# Side-chain changes in an antibody Fv designed against a HicB-like antitoxin

The target was a HicB-like antitoxin domain-containing protein from Cyanophyceae: MKWRVILEPDPETSEWAIWCPELPGCTSAGVTQEEALNNIREAIKLYLQPDTIQLLPGAVIREVMLG

The starting antibody Fv was: VH: QVQLQESGPGLVKPSETLSLTCTVSGGSISINTVRWGWIRQPPGKGLEWIGSISYKGRAIYNPSLKSRVTISVDTSKNQFSLKMNSMTAADTAVYYCARLERLFRGDPGGPFSYAIDYWGQGTLVTVSS VL: QSALTQPPSVSGAPGQRVAISCTGSSANIIFGGGVHWYQQLPRTAPKLLIYGNSNRASGVPDRFSGSQSGTSASLVITGLQPEDEADYFCQSYDSSLKAKVFGTGTKVTVL

Predicted starting complex, target first:
């Protein structure tokens, strides 16, 4: 699966900010573009991890497929 | 909730070195999207940025103070520190440790420049002869 | 000689509107990556109020708003309340000084 990411140089620190626009709040940084890219891969993996869900009595989990 | 606490001496003699430590609790110091910083405020006056450091040890400093300031980080203790040489009466101030984070403009916009989203309580340092 | 200049004080009665200016330069207001505002209640540490010119930090009431125009930024408090009595500081990055810079500070007094 591919995710778009945006890299922006930071003039204050001379480092790179990186974020995934389709995943709000999924951000990282790096001293180089390559480091920032490596770091955002880990941030995306963490962002997409399933949360632990506690269900009220009678609630059920189901899954749906999207085209 | 992240909390920051300064520790160190409240009194420093002229020409001596100030040494302060900030202990981070409620969260890890090892976050690649934040920086850890020091700001000071002379009594009854405004704020002055001293510098910041990443958890990997890359520091940046206010150029006006750079010649006498060192910021360091010890990730094993979840702490970062400030040393400031050649203290004078003009350095009497409340010293704050802080977390700096880049906050977002919104979708698809990128983050703004670093803002200070957590401040320590501050510690008064008096330079007295 | 501060890179960001604020009025020393402003005052208003409860319920009124007050505005605080932050005047700088293109290096710090336009190209500084956003103007941030901090509230410092008496004898406490500052806290983040507004970031990136106009965005409220978490938990900040709607009566606080920020804006930027030209080489100036502004913080506006509507519906002024007694607990708003504090010092307010703007802050940005100054590309000429290569430093974070804070405004001179404004004391808001509620009459």
């Amino acid at each position: 699966m591919k995710w778009r990411v945006i890299l922006e140089p930071d003039p204050e620190t001379s480092e790179w900010a990186i974020w995934c626009p389709e995943l709000p709040g999924c951000t990282s940084a790096g001293v180089t573009q390559e480091e920032a890219l490596n770091n955002i891969r880990e941030a995306i993996k963490l962002y997409l991890q399933p949360d632990t869900i506690q269900l009220l009595p009678g609630a059920v989990i189901r899954e749906v497929m999207l085209g | 909730q992240v909390q920051l606490q300064e520790s160190g001496p409240g009194l420093v003699k002229p020409s001596e070195t100030l040494s302060l430590t900030c202990t981070v609790s409620g969260g890890s110091i090892s976050i690649n999207t934040v920086r850890w910083g020091w700001i000071r405020q002379p009594p009854g006056k405004g704020l002055e940025w001293i510098g910041s450091i990443s958890y990997k040890g890359r520091a940046i400093y206010n150029p006006s103070l750079k010649s006498r300031v060192t910021i360091s980080v010890d990730t094993s203790k979840n702490q970062f520190s400030l040393k400031m040489n050649s203290m004078t009466a003009a350095d009497t101030a409340v010293y704050y440790c802080a977390r700096l984070e880049r906050l977002f403009r919104g979708d698809p916009g990128g983050p703004f420049s670093y803002a200070i989203d957590y401040w320590g309580q501050g510690t008064l340092v008096t330079v007295s002869s | 000689q501060s890179a960001l200049t604020q009025p020393p004080s402003v005052s208003g009665a409860p319920g009124q509107r007050v505005a605080i200016s932050c005047t700088g330069s293109s290096a710090n207001i336009i190209f500084g990556g956003g103007v941030h505002w901090y509230q410092q209640l008496p004898r406490t540490a500052p806290k983040l109020l507004i970031y990136g010119n106009s965005n409220r930090a978490s938990g900040v009431p709607d009566r606080f708003s920020g804006s930027q125009s030209g080489t100036s930024a502004s913080l506006v408090i509507t519906g002024l309340q007694p607990e708003d009595e504090a010092d307010y500081f703007c802050q940005s990055y100054d590309s000429s000084l290569k430093a974070k810079v804070f405004g001179t500070g404004t004391k808001v007094t509620v009459l």

Binder residues are marked VH or VL, and unmarked ones belong to the target. Numbering is sequential along each chain. Every structure and binding outcome here was computed, and none was measured.

The site combined an acidic patch (strand residues D10 and E15, with loop residue E12 between them) and a strand surface formed by W19, T27 and S28. CDR-H3 spanned both, while VH K56 in CDR-H2 paired with E35 on a helix. A script chose the changes, applying each to the working design, the best one so far.

## Step 1: VH F104W + VL G32K

VH F104 in CDR-H3 lay against W19 and T27, while VL G32 in CDR-L1 had no lasting target contact. The variant was predicted to bind more strongly, and it became the working design.

VH W104 kept both contacts and reached P24 and G25, while VL K32 made no stable contact. VH N32 moved its hydrogen bond from S28 to N39. The broader indole plausibly covered more surface, although the changes were not tested separately.

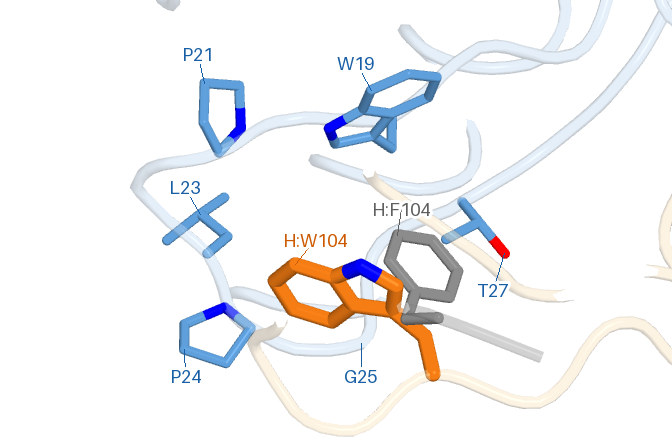
VH F104W near target W19, P24, G25 and T27, with the old side chain gray, the new one orange and target residues blue. Each close-up shows one of several predicted models, with close polar atoms joined by dashes; only those that persist from model to model count as bonds in the text.

## Step 2: VH I60E

VH I60 in CDR-H2 rested on E12 and T13. Compared with the working design, VH I60E produced looser predicted binding and was dropped.

The glutamate touched only T13, and VH W104 lost P24. A carboxylate beside acidic E12 was probably unwelcome.

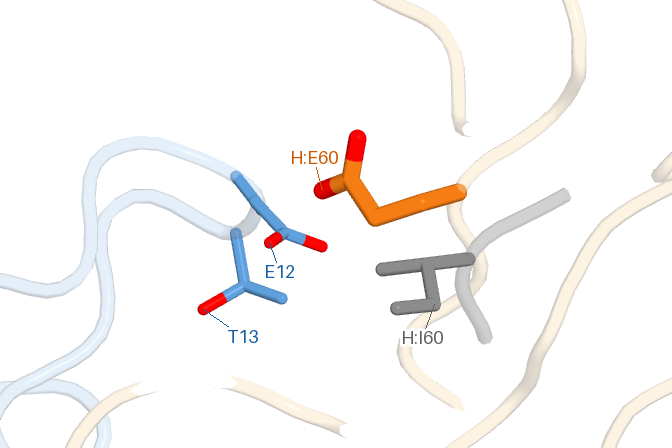
VH I60E near target E12 and T13.

## Step 3: VH N32Q + VH R102S

VH N32 in CDR-H1 hydrogen-bonded to N39, and VH R102 in CDR-H3 formed a salt bridge with D10. The pair seemed to hurt predicted binding and was not kept.

The complex could not be modelled with confidence. Serine may have been too short to reach D10, or glutamine too long for the asparagine's place.

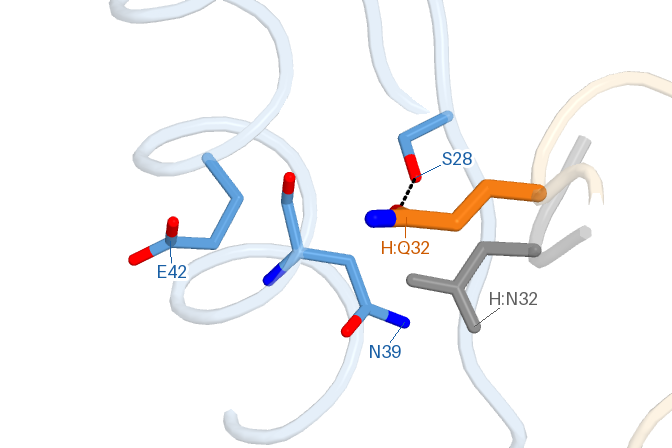
VH N32Q near target S28, N39 and E42.

## Step 4: VH R35K + VL Y93Q

VH R35 in CDR-H1 lay against T13 and formed a salt bridge with E15, while VL Y93 in CDR-L3 rested on E12. With both replaced, we saw much looser predicted binding, and the working design stood.

No reliable binding arrangement emerged. Lysine retains the charge but lacks arginine's reach and flat hydrogen-bonding group, which may have mattered, as may the loss of the tyrosine ring.

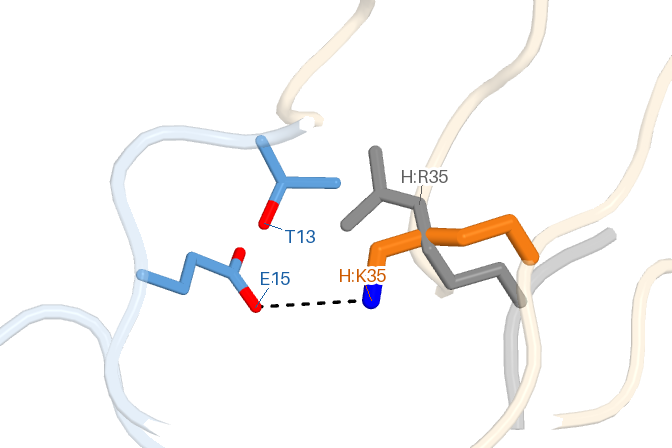
VH R35K near target T13 and E15.

## Step 5: VH R102Y + VH P108R

VH R102 paired with D10, while VH P108, also in CDR-H3, now had no persistent contact. This variant was expected to bind more strongly, and both changes were carried forward.

VH Y102 hydrogen-bonded to D10 and packed against A17, which VH P111 now touched too. VH R108 gained a backbone hydrogen bond to W19, contact with P21 and a salt bridge with E22, though it sat near the like charge of R4. These additions apparently outweighed the lost D10 salt bridge and the lost hydrogen bond from VH N32 to N39, but neither change could be credited alone.

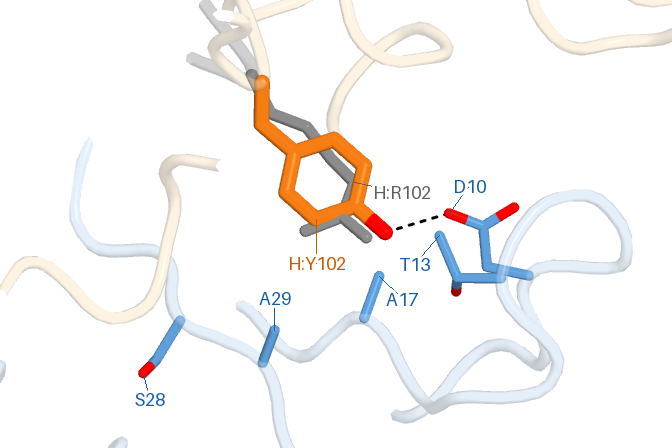
VH R102Y near target D10, T13 and A17.

## Step 6: VH R35T

VH R35 still touched T13 and paired with E15. Relative to the working design, threonine produced far looser predicted binding and was rejected.

Again the placement of the binder was uncertain. This single change isolated the arginine's importance: a short, neutral side chain presumably could not engage E15.

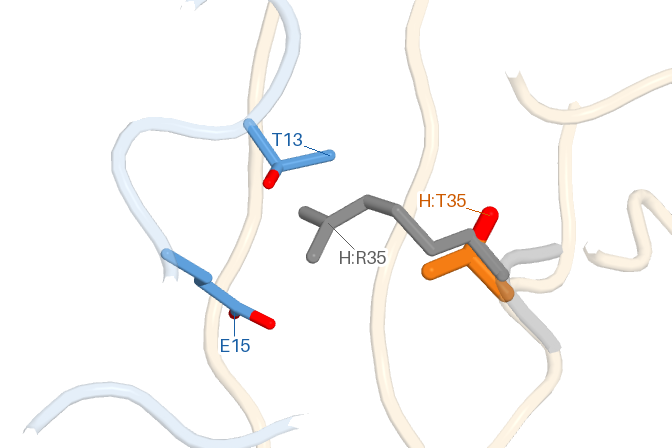
VH R35T near target T13 and E15.

## Step 7: VH G110A + VL F31L

VH G110 in CDR-H3 only grazed W19, and VL F31 in CDR-L1 packed against P11. The changes seemed to hurt predicted binding badly and were discarded.

VL L31 lost P11, but VH A110 packed against W19, the VH G109 backbone hydrogen-bonded to W19, and VH N32 bonded to N39 and E42. These contacts did not explain so large a setback.

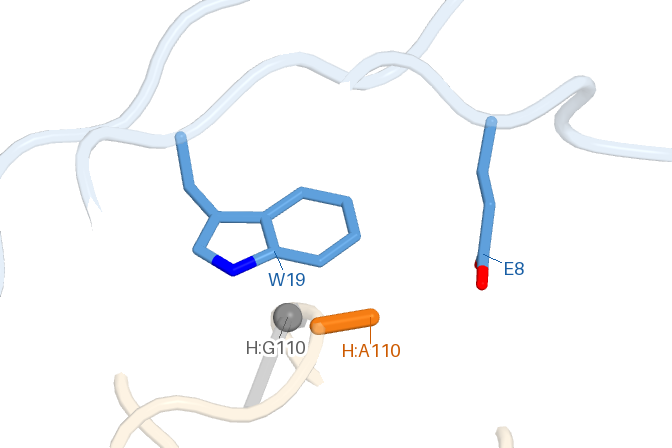
VH G110A near target E8 and W19.

## Step 8: VH P111A

VH P111 in CDR-H3 sat against A17 and W19. With alanine there, we saw looser predicted binding, so proline stayed.

VH A111 made a backbone hydrogen bond to E8 but lost the packing. The proline ring probably supplied both a nonpolar surface and a useful restraint on the loop.

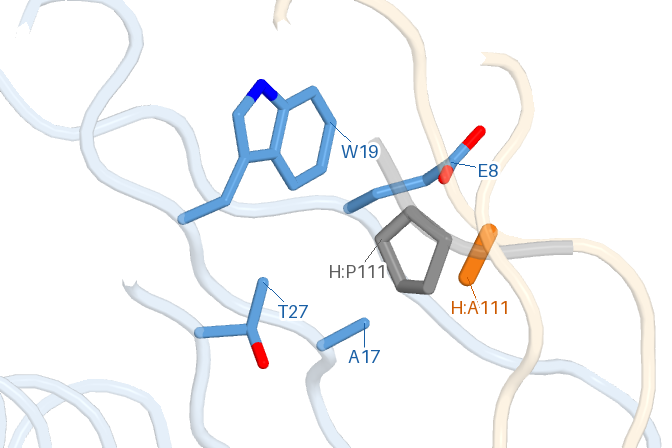
VH P111A near target E8, A17 and W19.

## Step 9: VH Y114R

VH Y114 in CDR-H3 packed against T13. The VH Y114R variant was predicted to bind more strongly, and it became the working design.

The arginine formed salt bridges with D10 and E15, while VH R58 in CDR-H2 gave up E15. A guanidinium group can span neighboring carboxylates, which likely suited this acidic patch better than a neutral ring did.

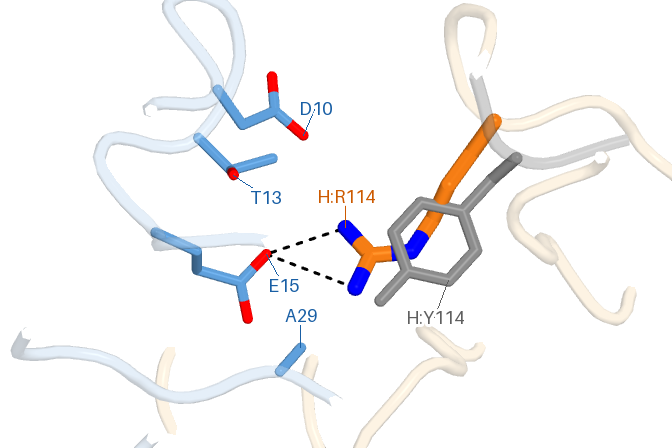
VH Y114R near target D10, T13 and E15.

## Step 10: VH Y102R + VH R114G

VH Y102 hydrogen-bonded to D10 and packed against D10 and A17, while VH R114 bridged D10 and E15. Against the working design, the pair produced far looser predicted binding and was dropped.

VH G114 had no lasting contact. VH R102 took over its salt bridges and VH R58 returned to E15, but packing on A17, P21 and N39 was lost. Pairing the same acids was apparently insufficient without the surrounding fit.

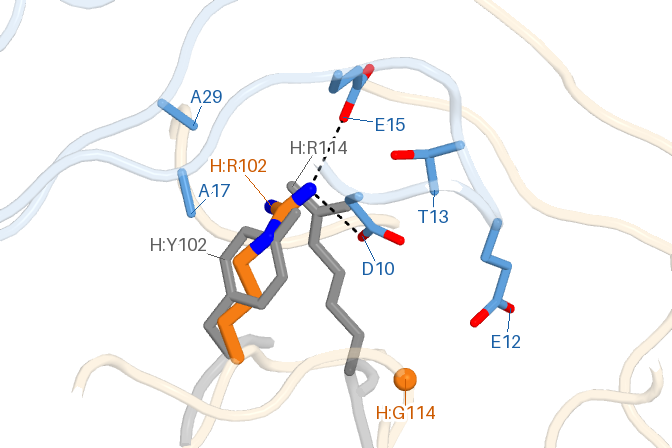
VH Y102R + VH R114G near target D10, E15 and A17.

## Step 11: VH W104F + VH R108F

VH W104 lay against W19 and T27, and VH R108 engaged W19, P21 and E22. The changes seemed to do little to predicted binding and were not adopted.

VH F104 kept the same partners. VH F108 packed against I6 and P21, giving up the salt bridge and backbone hydrogen bond. Nonpolar packing may have compensated, suggesting that charge was not essential there.

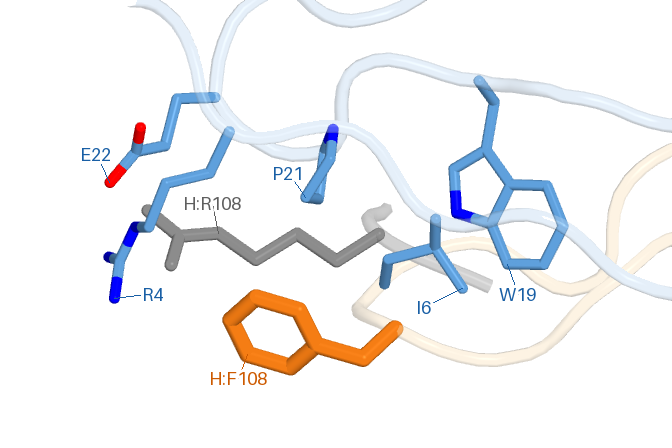
VH R108F near target I6, W19, P21 and E22.

## Step 12: VL I30A

VL I30 in CDR-L1 made no regular contact with the target. On introducing alanine, we saw roughly steady predicted binding, and the working design stood.

The alanine made none either, and although VH R35 lost its packing on T13, this position probably contributed little.

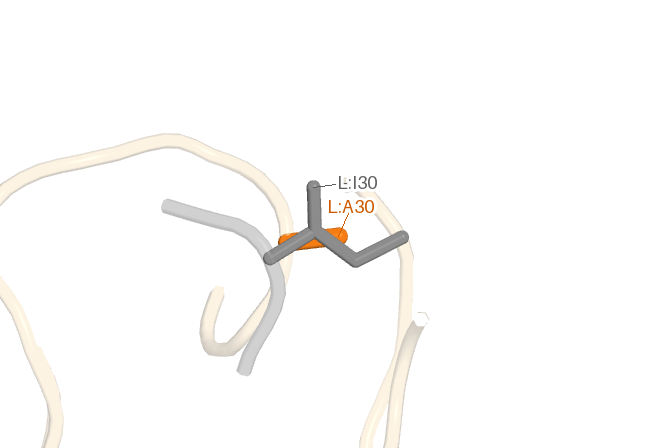
VL I30A, with no target residue close enough to be drawn.

## Step 13: VH G109L + VH G110W

Both CDR-H3 glycines only brushed W19. The variant was predicted to bind about as strongly and was not kept.

VH L109 remained marginal, while VH W110 packed against I6 and W19. However, VH R108 lost its backbone hydrogen bond and VH P111 lost A17, so gains and losses may have cancelled. There was evidently room for bulk at VH 110, making simple crowding an unlikely explanation for step 7.

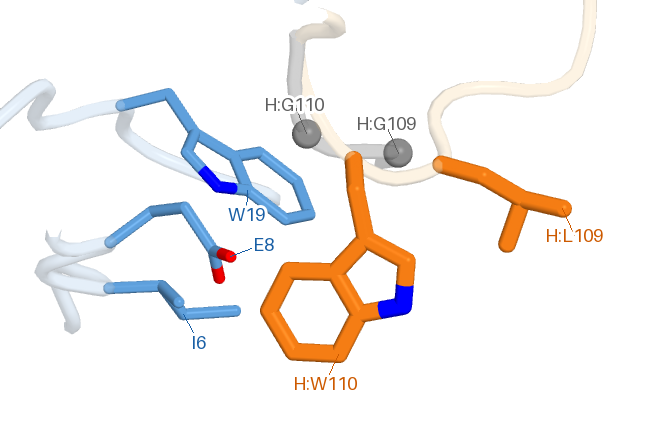
VH G109L + VH G110W near target I6, E8 and W19.

## Step 14: VH G109M + VL F31R

VH G109 skimmed W19, and VL F31 by now had no stable contact. Compared with the working design, the pair produced about equivalent predicted binding and was set aside.

VH M109 scarcely met W19, and VL R31 scarcely met P11. Both probably lay too far toward the rim to add much.

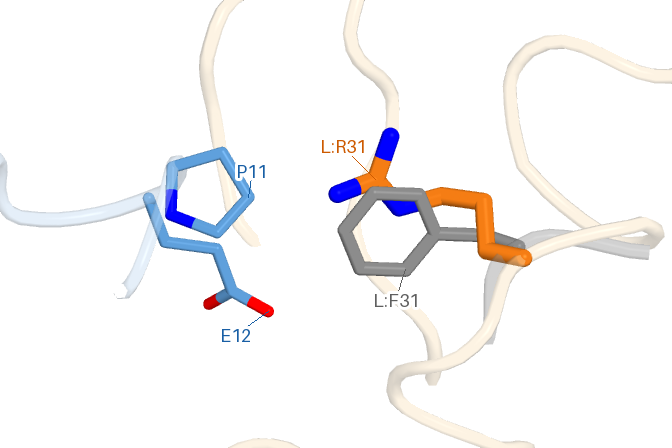
VL F31R near target P11 and E12.

## Step 15: VH G109K + VH R114K

VH G109 lay at the edge of W19, while VH R114 paired with D10 and E15. The lysines seemed to hurt predicted binding and were rejected.

VH K109 stayed peripheral, and VH K114 only grazed D10, T13 and E15. VH R58 returned to E15, and VH R108 lost its backbone hydrogen bond. The missing salt bridges at VH 114 were the likeliest cause, since lysine is shorter and offers fewer hydrogen-bonding directions, but that change was not isolated.

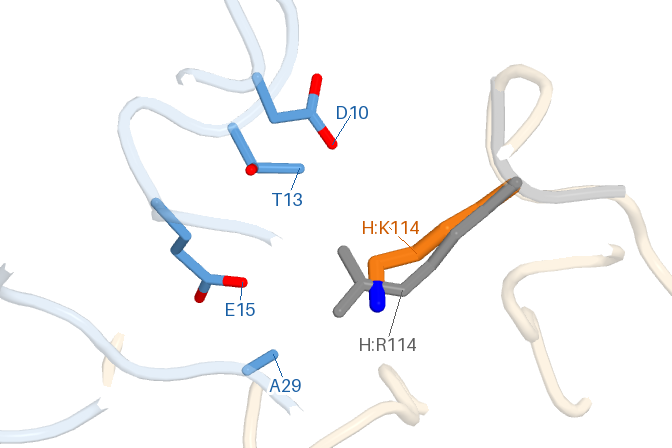
VH R114K near target D10, T13 and E15.

## Step 16: VH I60V

VH I60 now touched E12 and T13 only lightly. With valine, we saw essentially steady predicted binding, so isoleucine was retained.

VH V60 packed against T13. Glutamate had done the same in step 2, which suggested that its charge or polarity had been the problem.

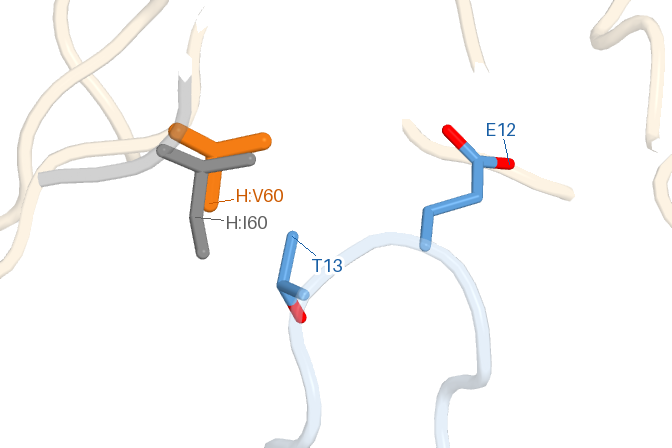
VH I60V near target E12 and T13.

## Step 17: VH W104Y + VH R114M

VH W104 covered W19 and T27, and VH R114 bridged D10 and E15. The variant was expected to bind far less strongly and was discarded.

VH Y104 kept T27 and reached P24 and G25 but left W19. VH M114 made no lasting contact, and VH R58 again took up E15. Losing either the W19 packing or the arginine's salt bridges could have contributed.

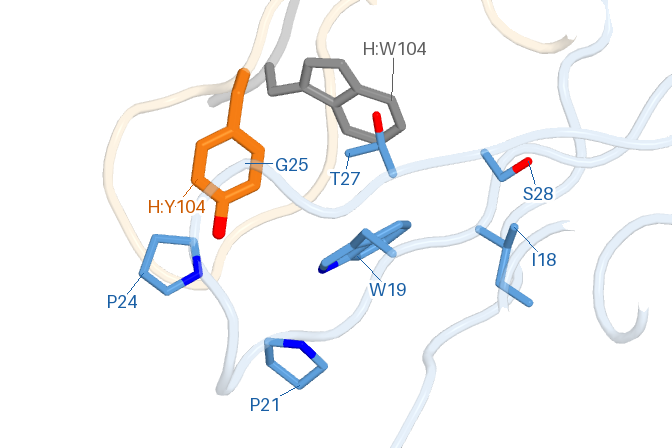
VH W104Y near target W19, P24, G25 and T27.

## The resulting design

The best design came from step 9 and carried VH R102Y + VH F104W + VH P108R + VH Y114R + VL G32K. Its interface was modelled confidently, and its predicted binding was far better than that of the start.

Its sequence was: VH: QVQLQESGPGLVKPSETLSLTCTVSGGSISINTVRWGWIRQPPGKGLEWIGSISYKGRAIYNPSLKSRVTISVDTSKNQFSLKMNSMTAADTAVYYCARLEYLWRGDRGGPFSRAIDYWGQGTLVTVSS VL: QSALTQPPSVSGAPGQRVAISCTGSSANIIFKGGVHWYQQLPRTAPKLLIYGNSNRASGVPDRFSGSQSGTSASLVITGLQPEDEADYFCQSYDSSLKAKVFGTGTKVTVL

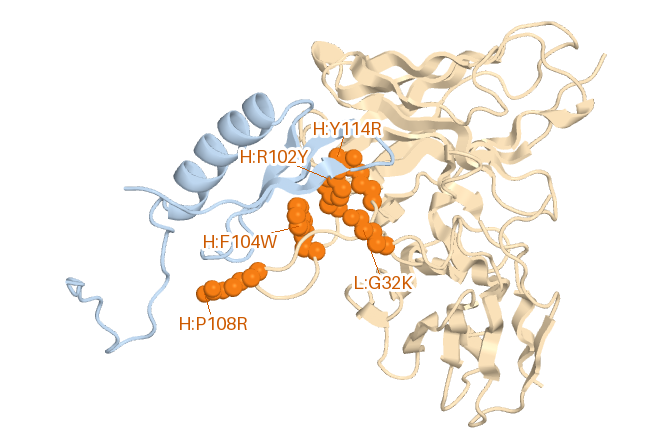
The final complex, with the target pale blue, the binder pale orange and side chains that differ from the start as orange spheres.

## What this target wanted from a binder

The predictions favored arginine at VH 35, facing E15, and at VH 114, spanning D10 and E15. Both were supported by single changes, and no variant with lysine at either position held up. Beside them, tyrosine at VH 102 combined a hydrogen bond to D10 with packing on A17.

On the W19 surface, the models favored rings: proline at VH 111 and tryptophan at VH 104, where phenylalanine also appeared workable. VH 108 seemed to accept either an arginine reaching E22 or an aromatic ring against I6 and P21.

Around this core, VH N32 and VH T33 met S28, VH K56 paired with E35, VH R58 bonded to the T13 backbone, and VH S113, VL Y93 and VL K100 engaged E12, though their individual contributions were not tested.

The predictions argued against removing the central arginines, trimming VH P111 or placing an acid at VH 60, where isoleucine or valine served. Extra bulk at VH 109 and VH 110 and substitutions at VL 30 and VL 31 brought no predicted gain.